Side-chain swaps in a minibinder for a prophage FluMu domain

The target, a Mu-like prophage FluMu N-terminal domain-containing protein from Nitrosomonas, or possibly one domain of it: MATKTEKTTEAENESSAKPKVKALRVRAFNDHFRRAGITFNKEEQIIKLIDLTTEQITQIKSEPMLAVSEIETDE

The starting design, a 73-residue helical minibinder: SMYEILIPQFEEALKELKELREDGDEEMDDDIFNVATDIAEIREDPASFPIDELERILQATRARIAARKAALA

The site centers on a target strand, H32 through R35, and nearby loops bearing F29, N30, A36, G37, E63 and M65. The binder's second helix meets the strand, setting acidic side chains against the target's R34 and R35, while its third helix reaches the target's N30, E63 and M65. All structures and binding changes here come from computation, with nothing measured in the lab. Each trial makes swaps in the binder and is compared with the baseline, the best design so far.

Trial 1 combines D30I, F33R and R56Y. Binder D30 forms salt bridges with target R34 and R35 and hydrogen bonds to the backbone of target A36 and G37. Binder F33 rests on target R34, and binder R56 grazes target F29. What the swaps do, basically, is reduce predicted binding sharply. The variant cannot be placed reliably, so its contacts are unknown. Removing an acid and adding an arginine beside the target's arginines is plausibly unfavorable, though no swap is isolated.

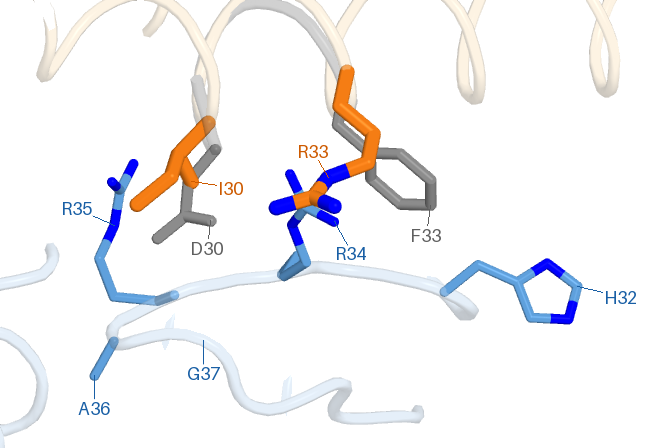
D30I and F33R, laid onto the baseline pose, with old side chains gray, new ones orange, and target H32 and R34 through G37 blue. Only one of the repeated predictions is pictured each time, with dashes for its possible hydrogen bonds; the text counts only contacts that most of the models share.

Trial 2 makes F33Y, D38N and R56F. Binder F33 lies against target R34, while binder D38 and R56 only brush target N30 and F29, respectively. From what the model says, the set likely enhances binding greatly, and it becomes the baseline. Y33 and N38 keep the old contacts, but F56 settles against target F29 and M65, and binder E53 and I57 also close in on F29. Binder E41 stops packing against target H32 but keeps its hydrogen bond there. A larger hydrophobic patch is the likely gain, although the three swaps share the credit.

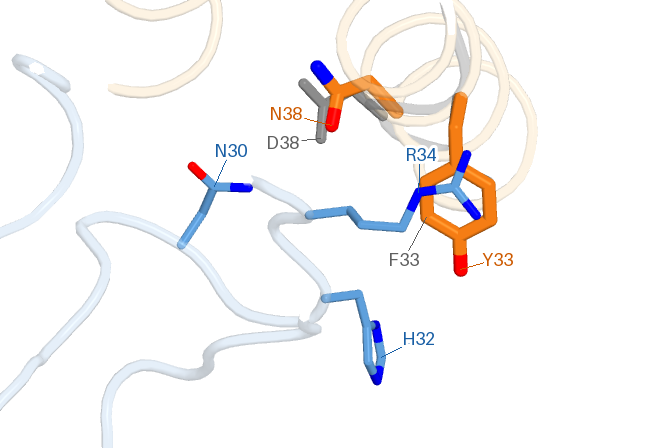
F33Y and D38N, with target N30, H32 and R34.

Trial 3 is R64H, in the third helix. Binder R64 forms a salt bridge with target E63 while sitting near the like charge of target R35. The expected effect on affinity is strongly detrimental. H64 finds no lasting contact, binder E27 loses its backbone hydrogen bond to target R35, and binder E53 loses its salt bridge to target K42. The arginine's pairing with E63 probably outweighs any repulsion, and a shorter, mostly neutral histidine cannot replace it.

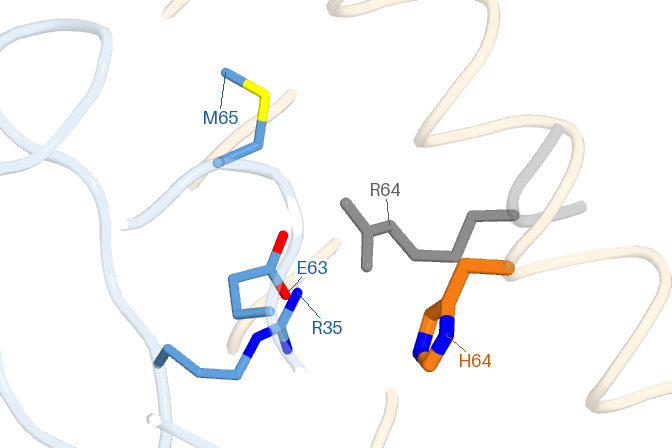
R64H, with target R35, E63 and M65.

Trial 4 is T37I, at a second-helix position that skims target H32. In essence, the swap reduces predicted binding. I37 touches H32 just as lightly, so the contacts do not explain the loss.

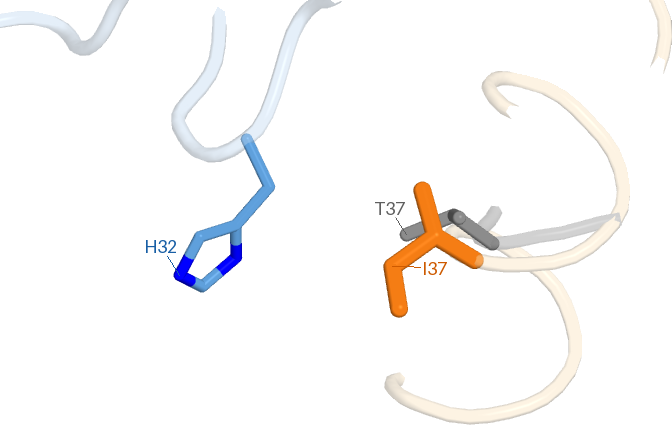
T37I, with target H32.

Trial 5 combines E41D, F56W and R64D. The old residues respectively hydrogen bond to target H32, cover target F29 and M65, and pair with target E63. The model suggests that binding likely falls a long way. Neither aspartate holds a contact, and W56 sits on target P64 and M65, away from F29. Each swap could contribute: D41 may be too short, W56 too bulky, and D64 repelled by E63.

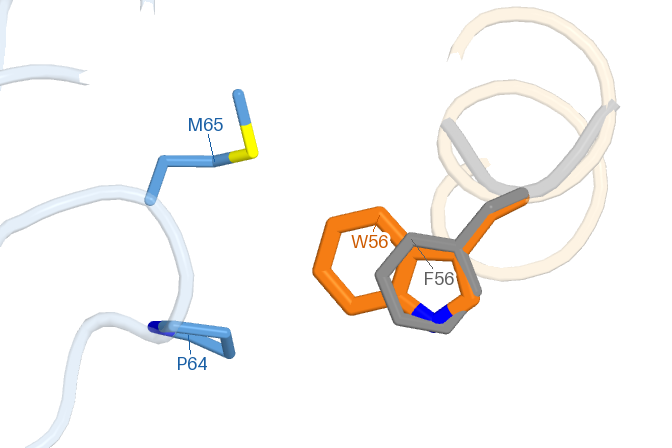
F56W, with target P64 and M65 and the old binder laid onto the new pose.

Trial 6, T37Q, returns to the threonine beside target H32. The predicted effect on affinity is detrimental. Q37 still only grazes H32, and the contacts lost elsewhere include binder E41's hydrogen bond to that histidine. Since both a nonpolar and a polar replacement fall short, threonine's small size may be what suits this spot.

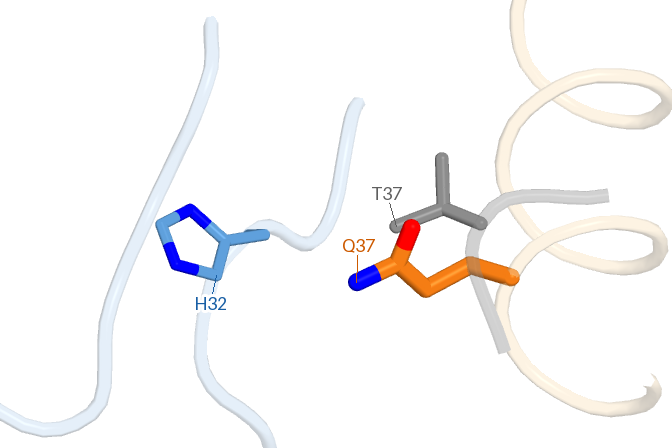
T37Q, with target H32.

Trial 7 makes E53N, F56Y and A60V along the third helix. Binder E53 touches target F29 and pairs with target K42, F56 covers target F29 and M65, and A60 just reaches M65. What this set does is lower modelled binding. N53 and Y56 keep the packing, and V60 presses on target P64 and M65, but the K42 salt bridge goes, as do binder E27's bond to target R35 and binder I57's contact with target N30. Added bulk may nudge the binder out of position.

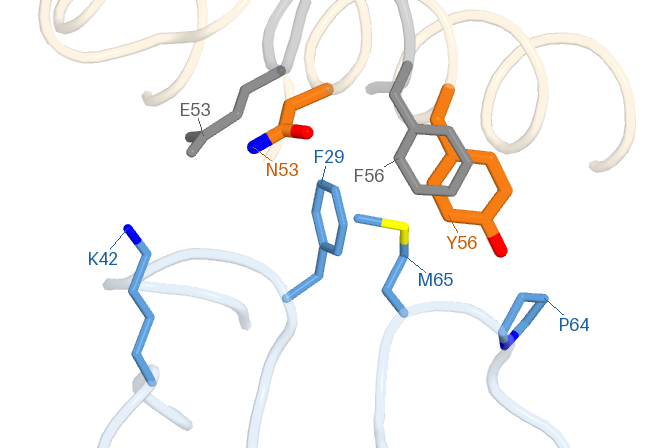
F56Y and E53N, with target F29, K42, P64 and M65.

Trial 8 is L17I, at a first-helix position with no persistent target contact. According to the model, it likely has no effect on binding, and it is not kept. I17 also stays clear of the target. The salt bridge from binder E53 to target K42 disappears, which suggests that this pairing is dispensable.

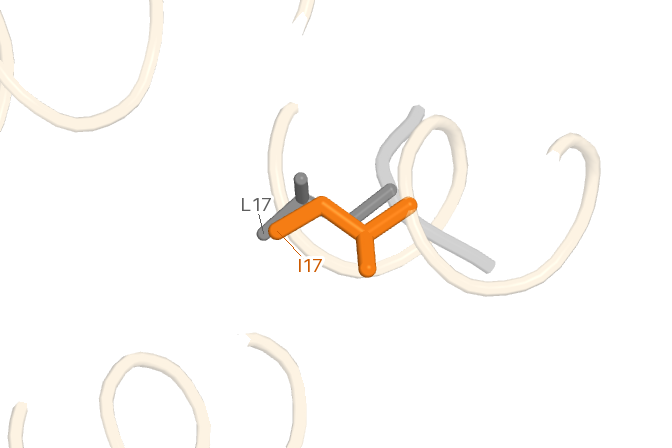
L17I, with no target residue near enough to draw.

Trial 9 is I57D, where the third-helix isoleucine nestles against target F29 and N30. The computed effect on affinity is severely detrimental. D57 touches target M65 instead, binder E53 leaves target F29, and binder E41 loses its bond to target H32. A carboxylate is costly to shield from water and probably disrupts the hydrophobic patch.

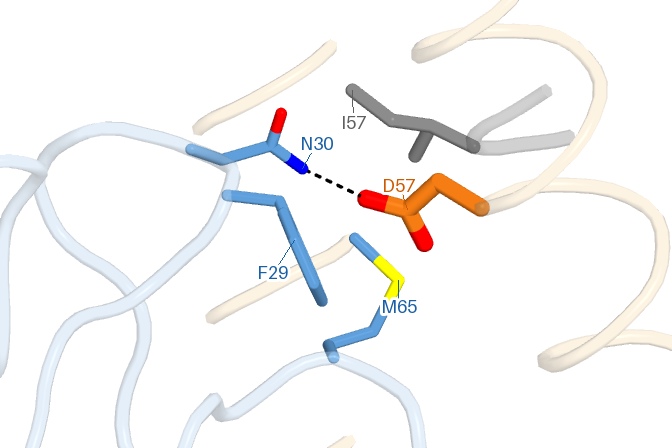
I57D, with target F29, N30 and M65.

Trial 10 combines D30Q, I57T and R64Y. Binder D30 engages target R34 through G37, I57 lies on target F29 and N30, and R64 pairs with target E63. Basically, the swaps cut predicted binding drastically. No trustworthy pose emerges. Losing both charges along with hydrophobic surface is a plausible cause, but the contributions cannot be separated.

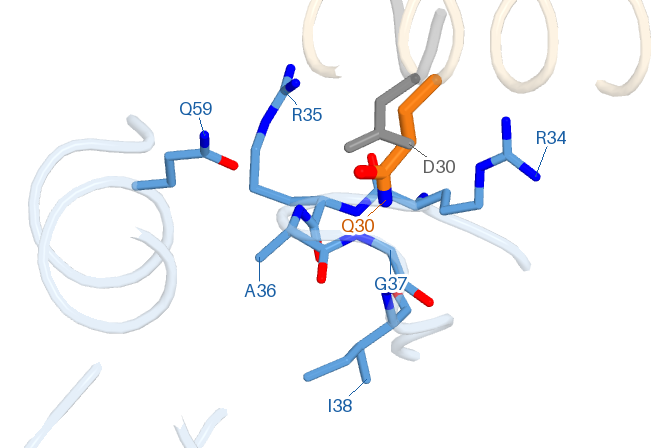
D30Q, laid onto the baseline pose, with target R34 through I38 and Q59.

Trial 11 is P8A, at a first-helix proline that makes no regular contact with the target. By the model's account, the swap likely enhances binding, and it joins the baseline. A8 makes no contact either, so the interface offers no explanation. Proline lacks the backbone NH that helices use for hydrogen bonding, whereas alanine favors helices, so the swap may steady the binder's fold.

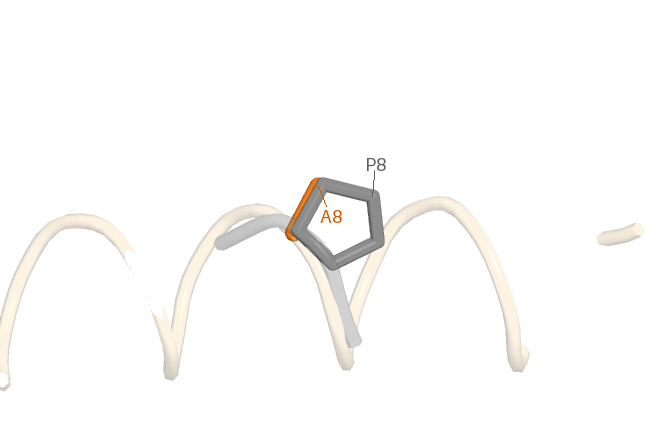
P8A, with no target residue close enough to show.

Trial 12 is E27Q, in the second helix. Binder E27 makes a backbone hydrogen bond to target R35 and now leans on target Q59. No effect on affinity is expected, and the baseline keeps E27. Q27 preserves both contacts, which apparently do not need the charge.

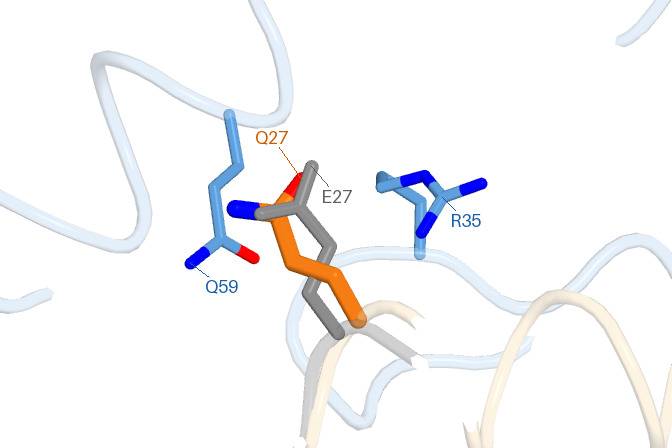
E27Q, with target R35 and Q59.

Trial 13 is E53Q. In this baseline, binder E53 rests on target F29 without bridging to target K42. What the swap does is weaken predicted binding. Q53 still meets F29, but binder I57 slips off target N30. A subtle shift of the helix may be responsible, though the contacts leave the preference for glutamate unclear.

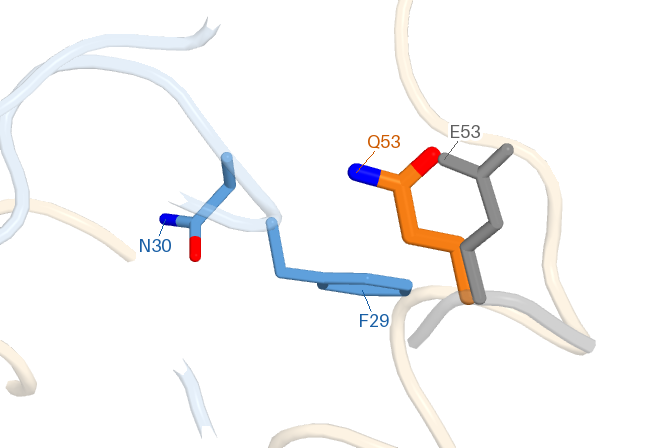
E53Q, with target F29 and N30.

Trial 14 tries R64H on the baseline that now carries A8, where R64 still pairs with target E63 near target R35. From what the model says, it likely diminishes binding greatly. H64 lies against R35, but the salt bridge is gone, along with binder E27's backbone bond. The new packing seems a poor substitute for arginine's reach and charge.

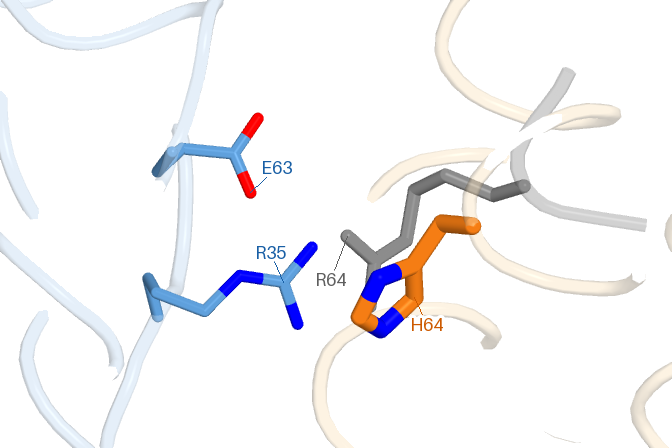
R64H, with target R35 and E63.

Trial 15 combines K18R, E27Q and R64H. Binder K18, in the first helix, is off the interface, E27 meets target R35 and Q59, and R64 pairs with target E63. The predicted effect on affinity is heavily detrimental. R18 stays out of contact, Q27 hydrogen bonds to target E55 instead, H64 merely brushes R35, and binder F56 leaves target F29. R64H is the likeliest cause, since alone it is costly and E27Q alone is neutral.

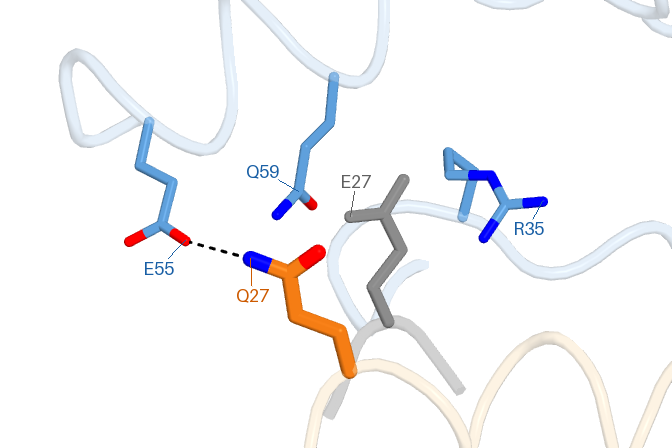
E27Q, with target R35, E55 and Q59.

Trial 16 makes A63N, R64H and K69R in the third helix. Of the old residues, only R64 engages the target, chiefly through target E63. Put simply, the swaps reduce modelled binding by a wide margin. None of the new side chains holds a contact, and binder E27 again loses its bond to target R35. An arginine at position 69 apparently cannot stand in for one at 64.

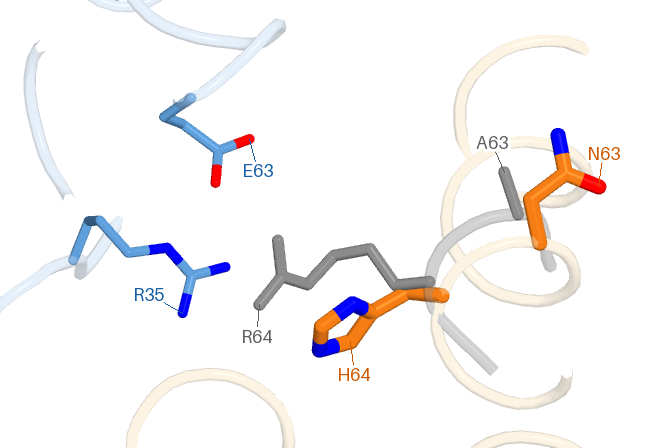
R64H and A63N, with target R35 and E63.

The best design overall carries P8A, F33Y, D38N and R56F, has a confidently modelled interface, and is predicted to bind far better than the start: SMYEILIAQFEEALKELKELREDGDEEMDDDIYNVATNIAEIREDPASFPIDELEFILQATRARIAARKAALA

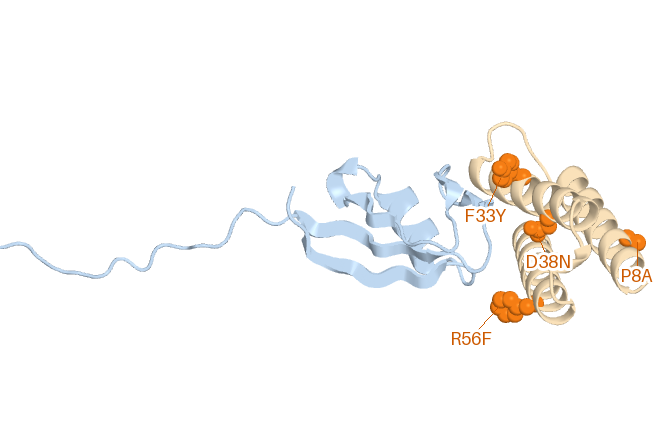
The whole final complex, with the target pale blue, the binder pale orange, and the side chains changed by P8A, F33Y, D38N and R56F as orange spheres.

The predictions favor a binder with a largely polar second helix along the target's strand. Binder D30 reaches the backbone of target A36 and G37, binder D31 pairs with target R35, binder Y33 and N34 engage target R34, and binder E41 hydrogen bonds to target H32. D30 and E41 look worth keeping, though they are only swapped in combinations, and D31 and N34 are untested. Binder position 27 accepts glutamate or glutamine, while 37 does better with threonine than with the larger side chains tried.

On the third helix, the predictions favor hydrophobic F56 and I57, flanked by E53 and a small A60, over the target's F29 and M65, plus a long, positive R64 to reach target E63. Away from the interface, they prefer alanine to proline at binder position 8. The clearest things to avoid in the binder are an aspartate at 57, inside the hydrophobic patch, and the loss of the arginine at 64.